Redesigning a minibinder against a bacterial maltose O-acetyltransferase

An arginine gives this site its character. It stands at the edge of a surface that is otherwise mostly strand, with a phenylalanine, leucines and an isoleucine nearby, so a binder must satisfy a positive charge and a nonpolar face together. The target is maltose O-acetyltransferase from Rhodobacterales, and the binder is a 94-residue minibinder. Both the structures and the outcomes below are computed: a structure prediction model judges each interface, and no experiment has confirmed any effect.

Target: MFVARQTGTFRLRANYTLLFIGDQTTMMGGKISLHEAGTIRVGRDCMLSGNIHIDVSDMHSIIDISTGKRINPPADVEIGDHVWIARSVQILKGSRIGENCMVGAAALVKGDFPEGSLLAGVPARVLRSGITWDRRRLPLD
Starting binder: DDDDDDFPFKIGVVYNNDDDDPGVDITFTPIDDSEYDAKKSGLMAALKDNKLTITIKAPKDGVLYRRIIEVEFDDDGEVTDEKTDTDKKIKDDD

Backbone model:
Amino acid sequence: MFVARQTGTFRLRANYTLLFIGDQTTMMGGKISLHEAGTIRVGRDCMLSGNIHIDVSDMHSIIDISTGKRINPPADVEIGDHVWIARSVQILKGSRIGENCMVGAAALVKGDFPEGSLLAGVPARVLRSGITWDRRRLPLD
Amino acid sequence: DDDDDDFPFKIGVVYNNDDDDPGVDITFTPIDDSEYDAKKSGLMAALKDNKLTITIKAPKDGVLYRRIIEVEFDDDGEVTDEKTDTDKKIKDDD
């Protein structure tokens, strides 16, 4: 479910913007923005914590002086099913996060990350593979 | 118009005419945070040709419903039409 305890904001700033959030996904708040044409897809049963930021765009143009051409076009964001995004994570354009990933608090995500990855840091790196997560506080063995 | 506000949150749609960041804002504000069934909700929002379409699935009295909200804007960002189509009962495998 989106909207647990705080108001969330979706920002659509261009034609041909699409935001998809799958069933059972919850979000504490934050901003999901499409400042340029593109798609953000969040899968099913994701847990999105507070103060997150996701965008398909850098909002402004970076220009190569030698060519005069823009080098930072928008790029879609795809978040798979059952992804846990902790508090204050930023997800940059073009990022793909596979299913069952967990993204540690305050991480800066840029790139493609395979399913079952534990991510952390600025920029985010894979700390461990072959993981999943559960909404429940499971007992320790 | 048989609107029934049993949805667990309120959706706000505003065209922001701020020169620095103009465009559509969609906000979701909880109405009742104790009974919302997260397992059965999903959302799509699309903006194309100054038409915003929001599709939401949400429970009402143990049954899953789909609500489709359409908002049209003119070139100045003013709302020119708004429609809500509610209560299309959704089977569990949709």

The arginine is target Arg13. In the starting model, binder Asp21, on a loop, forms a salt bridge with it and also hydrogen-bonds to target His35. Two binder strands do most of the remaining work. Strand 2 (Val24, Ile26, Phe28) pairs with target residues 8 to 12, and strand 3 (residues 38 to 48) runs along target residues 16 to 24, with Leu43 against Phe10 and Ile21 and Leu47 against Leu12. Each mutant is built on the parent, the best design so far, and takes its place only if it is predicted to be better.

The first mutant carries p.Lys40Leu + p.Leu43Phe + p.Ala46Leu, all on strand 3. The modelled interface improves, and this mutant becomes the parent. Lys40 only grazed target Gln24, whereas Leu40 lies against Ile21 and pairs through its backbone with Thr25. Phe43 keeps Leu43's contacts with Phe10 and Ile21 and adds Leu19. Ala46 had light contacts, while Leu46 settles on Leu18. The likely reason is the larger nonpolar surface offered to a nonpolar face, though the three edits cannot be ranked.

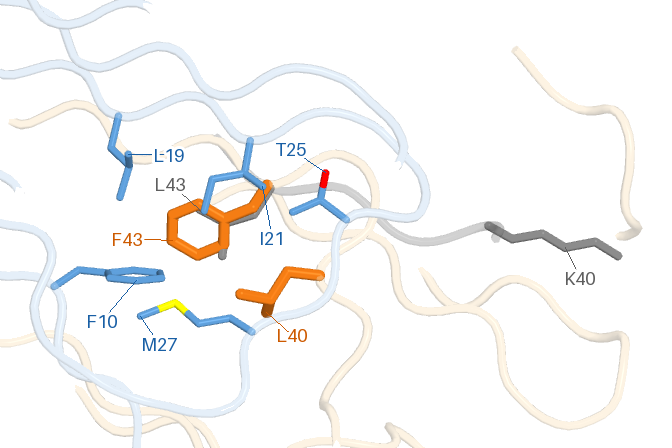
Close-up of p.Leu43Phe and p.Lys40Leu, with the old side chains gray, the new ones orange and target residues Phe10, Leu19, Ile21, Thr25 and Met27 blue. The close-ups each come from a single predicted structure, whose polar contacts are dashed; the text counts only contacts that most of the models share.

Next come p.Ile26Asn + p.Phe28Tyr on strand 2 and p.Phe43Ser + p.Leu46Asn on strand 3. This mutant underperforms the parent in silico by a wide margin. In the parent, Ile26 and Phe28 both touch Phe10 and pair with the target strand, Phe43 fills the space between Phe10, Leu19 and Ile21, and Leu46 covers Leu18. The model no longer places the mutant with confidence, so its new contacts cannot be read. Adding polar groups at four nonpolar positions probably weakens the whole face, but no single edit can be blamed.

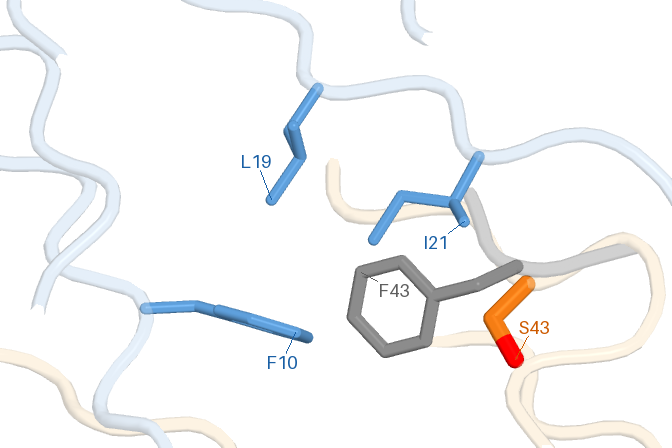
Close-up of p.Phe43Ser, with target residues Phe10, Leu19 and Ile21.

The following mutant combines p.Val24Glu + p.Pro30Tyr on strand 2 with p.Phe43Tyr + p.Leu47Ser on strand 3. Predicted affinity is far lower, and the parent stays. Glu24 loses the backbone pairing with Leu12 but keeps its backbone hydrogen bond to Arg13. Tyr30 gains contact with Gln6 and a hydrogen bond to the backbone of Met27. Tyr43 lies against Leu18 and Phe20, no longer against Phe10, Leu19 and Ile21. Ser47 gives up Leu12 and the pairing with Tyr16 and Thr17. Serine is small and polar where leucine met a nonpolar side chain, which may explain part of the loss.

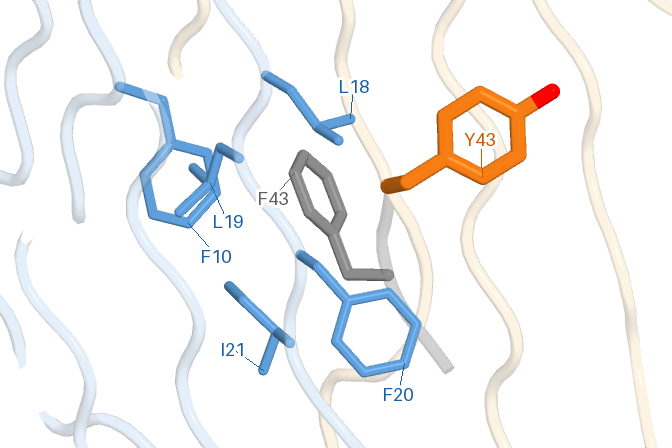
Close-up of p.Phe43Tyr, with target residues Phe10, Leu18, Leu19, Phe20 and Ile21.

Four strand 3 edits follow: p.Ala38Lys + p.Lys39Phe + p.Leu47Ala + p.Lys48Leu. The modelled interface deteriorates sharply. Lys38 loses the backbone pairing that Ala38 made with Met27. Phe39 rests on Met27, where Lys39 rested on Thr26. Ala47 keeps its pairing with Tyr16 and Thr17 but no longer reaches Leu12, and Leu48 still covers Tyr16 while its backbone hydrogen-bonds to Asn15. Alanine's smaller side chain plausibly leaves Leu12 uncovered, but the other edits may share the cost.

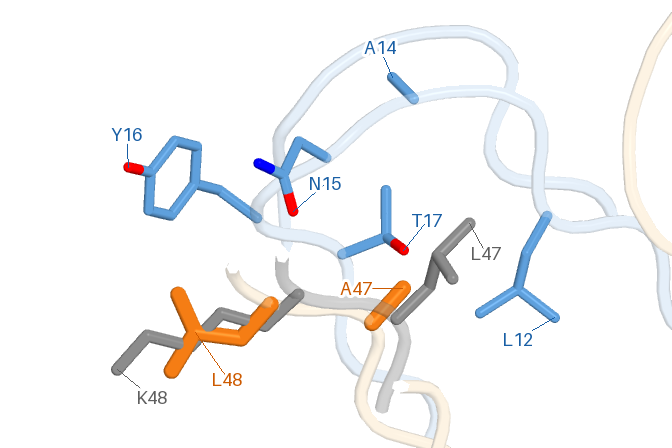
Close-up of p.Leu47Ala and p.Lys48Leu, with target residues Leu12, Ala14, Asn15, Tyr16 and Thr17.

The next set is p.Asp33Pro on a loop plus p.Ala38Leu + p.Ser41Gly + p.Met44Ile on strand 3. It outperforms the parent in silico and replaces it. Pro33 gives up a salt bridge between Asp33 and target Arg5. Leu38 keeps the pairing with Met27 and now covers its side chain too. Gly41, like Ser41, has only light contacts, and Ile44 meets Phe20 where Met44 met Leu18. The added nonpolar contact with Met27 may help, but the edits were not separated.

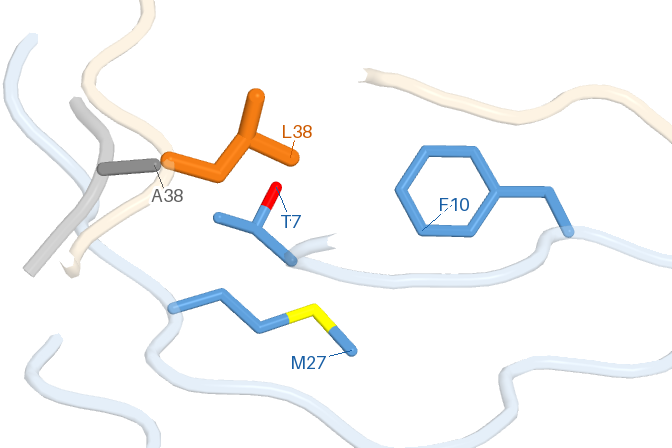
Close-up of p.Ala38Leu, with target residues Thr7, Phe10 and Met27.

On this new parent come p.Leu40Met + p.Leu47Ala on strand 3 and p.Leu52Phe on strand 4. Predicted affinity is lower. Met40 holds Ile21 and adds Phe10, along with a second backbone pairing, to Thr25. Phe52 gains contact with Leu12, which Leu52 hardly met, while Ala47 again loses it. Elsewhere, Leu38 comes away from Met27 and Leu46 from Leu18. The losses may outweigh the gains, with the smaller side chain at 47 a plausible contributor.

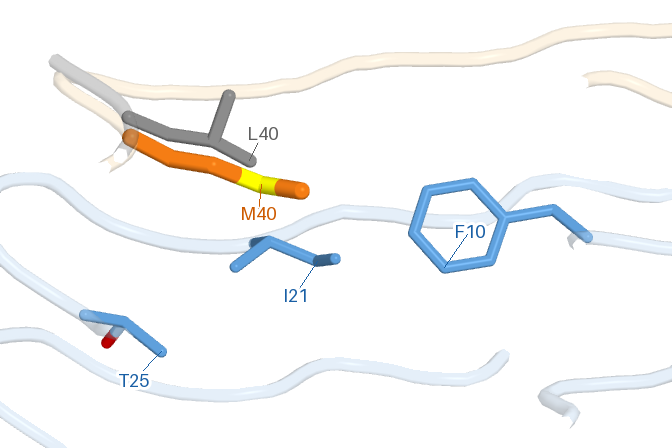
Close-up of p.Leu40Met, with target residues Phe10, Ile21 and Thr25.

A further mutant has p.Tyr36Leu on a loop and p.Ile44Tyr + p.Leu46Ala on strand 3. Predicted affinity is about the same as the parent's, which stays. Tyr36 lay against Arg5, and Leu36 makes only slight contact there. Tyr44 moves from Phe20 to Leu18, while Ala46 has little left of Leu46's contact with Leu18. One reading is that a large side chain at 44 makes up for a small one at 46, since both can cover Leu18.

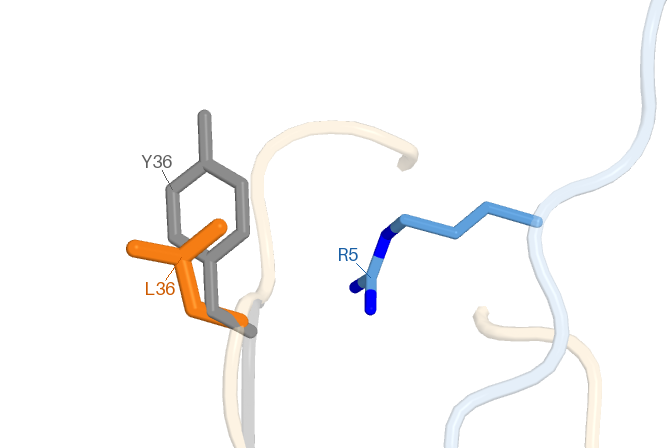
Close-up of p.Tyr36Leu, with target residue Arg5.

Then come p.Ile26Ser + p.Phe28Leu on strand 2 and p.Leu40Phe + p.Ile44Met on strand 3. The modelled interface is far worse, and the binder shifts on the target. Ser26 has no lasting contact where Ile26 paired with Phe10 and covered Leu12. Leu28 loses its pairing with Thr7 and most of its hold on Phe10, and Phe40 drops Ile21. Met44 returns to Leu18. Asp21 also loses its salt bridge with Arg11 and two of its contacts with Arg13. Small, polar serine suits the nonpolar strand poorly, which may contribute to the shift.

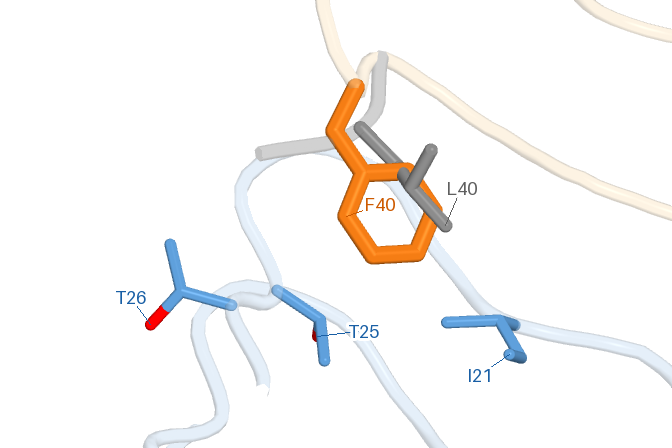
Close-up of p.Leu40Phe, with target residues Ile21, Thr25 and Thr26.

The next mutant joins p.Asp21Glu + p.Tyr36Asp on loops to p.Phe43Tyr + p.Ile44Pro on strand 3. It falls far short of the parent in silico. Asp21 bridges Arg11 and Arg13 and hydrogen-bonds to His35, but Glu21 makes only light contact with Arg13. Asp36 nearly loses Arg5, Tyr43 keeps Phe10 and Ile21 but not Leu19 or the backbone pairing, and Pro44 leaves Phe20. Glutamate carries the same charge as aspartate, so the longer side chain may simply fit less well beside the arginines.

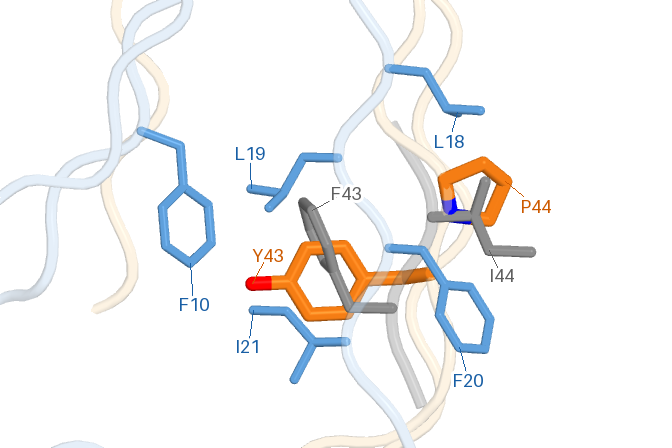
Close-up of p.Phe43Tyr and p.Ile44Pro, with target residues Phe10, Leu18, Leu19, Phe20 and Ile21.

Next are p.Pro22Glu + p.Asp37Glu on loops and p.Leu40Asn + p.Ala45Val on strand 3. Predicted affinity drops a long way. Glu22 and Glu37 touch the target as lightly as the residues they replace. Val45 keeps its pairing with Leu19 and adds Leu12. Asn40 keeps the pairing with Gln24 but loses Ile21, and a polar amide in place of leucine is the most visible weakness. The contacts alone hardly account for so large a drop.

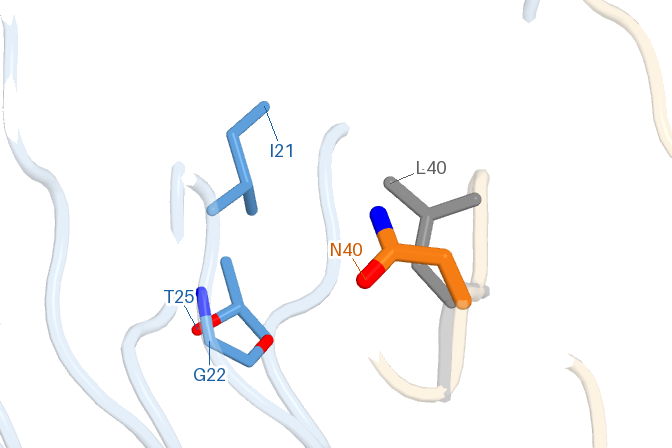
Close-up of p.Leu40Asn, with target residues Ile21, Gly22 and Thr25.

Another mutant brings together p.Pro30Ala on strand 2, p.Phe43Asn on strand 3 and p.Leu52Phe on strand 4. It scores far below the parent. Ala30 gains a backbone pairing with Gln6, and Phe52 again reaches Leu12. Asn43 still pairs with Ile21 through its backbone, but its side chain covers none of Phe10, Leu19 and Ile21. Losing a large aromatic there is the likeliest cost, and the gains elsewhere do not make up for it.

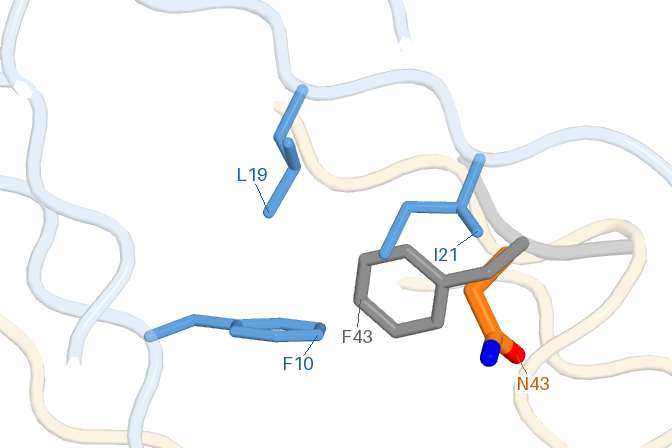
Close-up of p.Phe43Asn, with target residues Phe10, Leu19 and Ile21.

Asparagine returns at 40 in p.Tyr36Trp + p.Leu40Asn + p.Asp94Lys, with residues 36 and 94 on loops. The modelled interface again deteriorates severely. Trp36 finds no stable partner where Tyr36 had Arg5, and residue 94 touches nothing before or after. Asn40 loses Ile21 and the Gln24 pairing, keeping a backbone hydrogen bond to Asp23, and Leu38 comes off Met27. Swapping a nonpolar side chain for a polar one at 40 is again a plausible factor, with Trp36 a possible second.

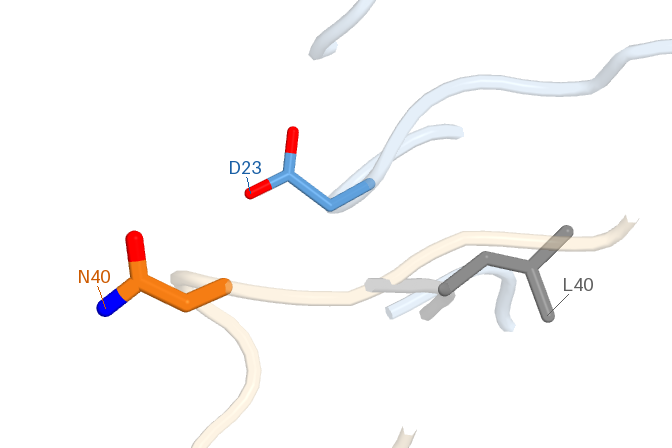
Close-up of p.Leu40Asn, the old binder laid onto the new pose, with target residue Asp23.

Now p.Glu35Trp on a loop joins p.Leu38Tyr + p.Leu46Lys on strand 3. This mutant underperforms the parent. Trp35 has no steady contact, and Glu35 had little. Tyr38 loses both the pairing with Met27 and the cover over it, touching only Thr26 lightly. Lys46 is left with slight contact to Thr17 and Leu18, and unedited Leu40 comes off Ile21. A charged lysine is a poor match for Leu18, which may be one part of the loss.

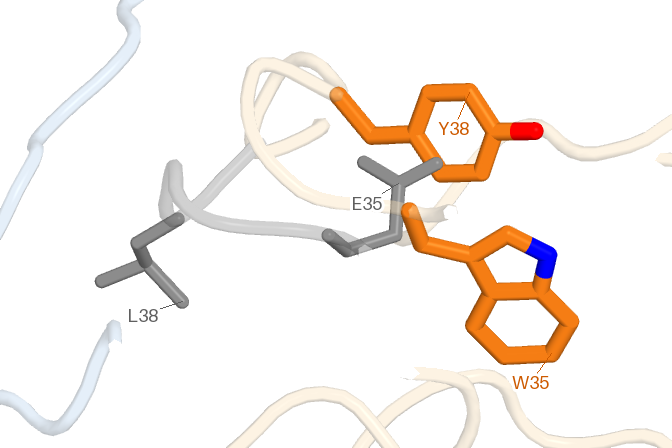
Close-up of p.Leu38Tyr and p.Glu35Trp, the old binder laid onto the new pose, with no target residue close enough to be drawn.

The next edits are p.Phe28Met on strand 2, p.Pro33Ala on a loop and p.Ile44Glu on strand 3. Predicted affinity hardly moves, and the parent stays. Met28 still covers Phe10, although its backbone pairs with Gly8 instead of Thr7. Ala33 touches Arg5 as lightly as Pro33 did, and Glu44 lies against Leu18, not Phe20. Methionine is also large and nonpolar, which may be why it can stand in for phenylalanine.

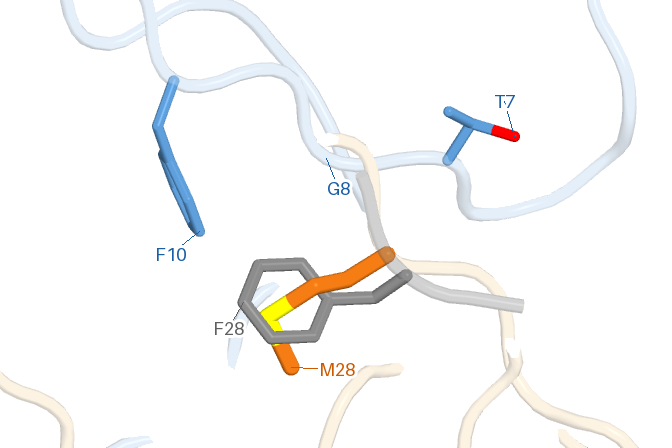
Close-up of p.Phe28Met, with target residues Thr7, Gly8 and Phe10.

Then p.Thr27Val on strand 2 meets p.Lys39Val + p.Ile44Asp + p.Leu46Lys on strand 3. The modelled interface is worse. Val27 loses Gln6, and Val39 touches Thr25 and Thr26 as lightly as Lys39 did. Asp44 stays near Phe20 and Lys46 near Leu18, but Leu38 comes away from Met27. Charged side chains now face two nonpolar residues, a possible cause, although Glu44 in the previous mutant shows that an acid at 44 can be tolerated.

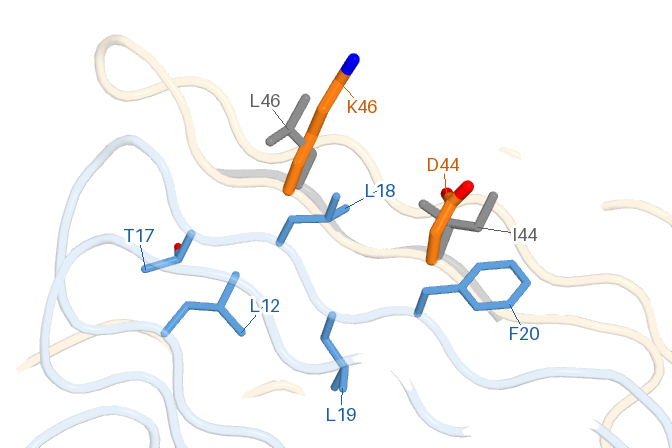
Close-up of p.Ile44Asp and p.Leu46Lys, with target residues Leu12, Thr17, Leu18, Leu19 and Phe20.

Next come p.Asp37Arg on a loop and p.Leu47Asp + p.Lys48Tyr on strand 3. Predicted affinity is much lower. Arg37 gains Thr26 and Met28 but comes close to target Arg135, which has the same charge. Asp47 loses Leu12 and the pairing with Tyr16 and Thr17, while Tyr48 still covers Tyr16. Phe43, though unedited, comes off Phe10 and Leu19. A charged side chain in leucine's place at 47 probably costs much of the contact, though Arg37 may add to the harm.

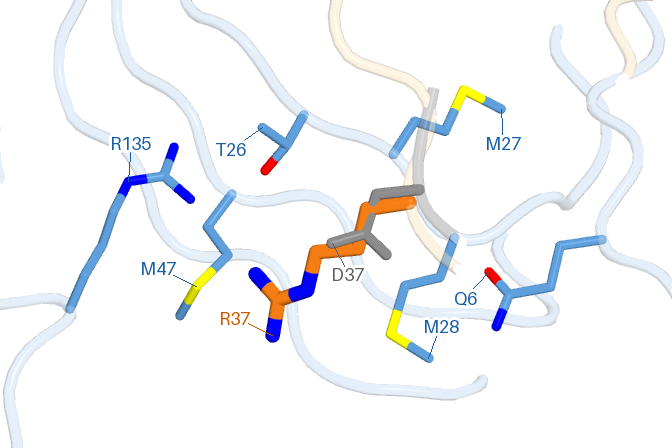
Close-up of p.Asp37Arg, with target residues Gln6, Thr26, Met27, Met28, Met47 and Arg135.

The next mutant has p.Asp21His on a loop, p.Ile26Val on strand 2 and p.Leu40Ile + p.Lys48Gln on strand 3. It is predicted to bind less well than the parent. His21 keeps a backbone hydrogen bond to Arg13 but loses both salt bridges, resting instead on His35 and Met59. Val26 keeps its pairing with Phe10 but not its contact with Leu12. Ile40 trades Ile21 for Phe10, and Gln48 still covers Tyr16. Histidine lacks aspartate's full negative charge, a likely handicap beside two arginines.

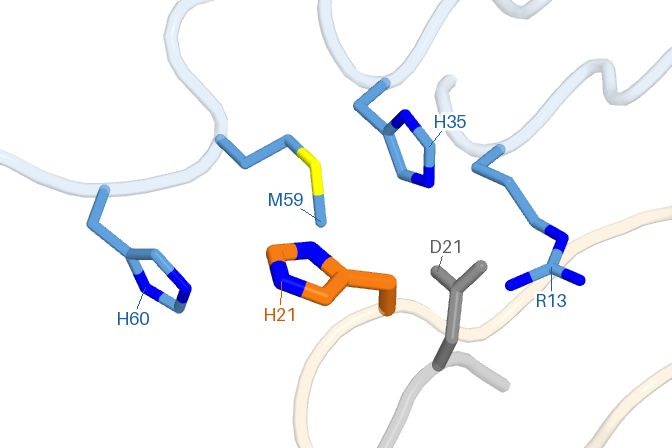
Close-up of p.Asp21His, the old binder laid onto the new pose, with target residues Arg13, His35, Met59 and His60.

The best design overall is therefore the parent that carries p.Asp33Pro + p.Ala38Leu + p.Lys40Leu + p.Ser41Gly + p.Leu43Phe + p.Met44Ile + p.Ala46Leu. It is predicted to be far better than the starting binder.

Final binder: DDDDDDFPFKIGVVYNNDDDDPGVDITFTPIDPSEYDLKLGGFIALLKDNKLTITIKAPKDGVLYRRIIEVEFDDDGEVTDEKTDTDKKIKDDD

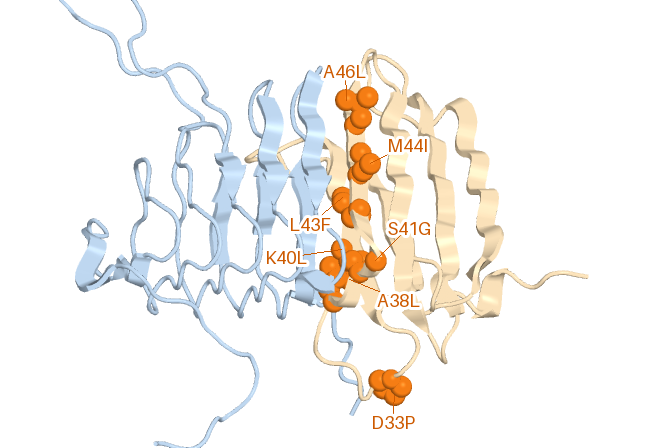
The whole final complex, with the target pale blue, the binder pale orange and the side chains that differ from the start shown as orange spheres.

What this target wants, as far as the predictions go, is an acid at one end and a well-filled nonpolar strand along the rest. They favor aspartate at 21, facing Arg11 and Arg13; mutants with glutamate or histidine there fared worse. At 43 they favor phenylalanine against Phe10, Leu19 and Ile21, since every mutant with tyrosine, serine or asparagine lost heavily. Leucine looks best at 47, over Leu12, and at 40, by Ile21, where even isoleucine, methionine and phenylalanine came in weaker combinations. Position 26 favors isoleucine, and 28 a large nonpolar side chain, with methionine a workable alternative to phenylalanine. Leucine at 38 suits Met27 better than lysine or tyrosine appears to.

Some positions are more forgiving. Residue 44 took tyrosine or glutamate without a predicted penalty, and 46 took alanine, though both mutants with lysine at 46 were worse. The main things to avoid are polar or charged side chains at 40, 43 and 47, and added positive charge near Arg135. Because edits nearly always came in groups, these are preferences drawn from patterns, and the share owed to any single residue remains uncertain.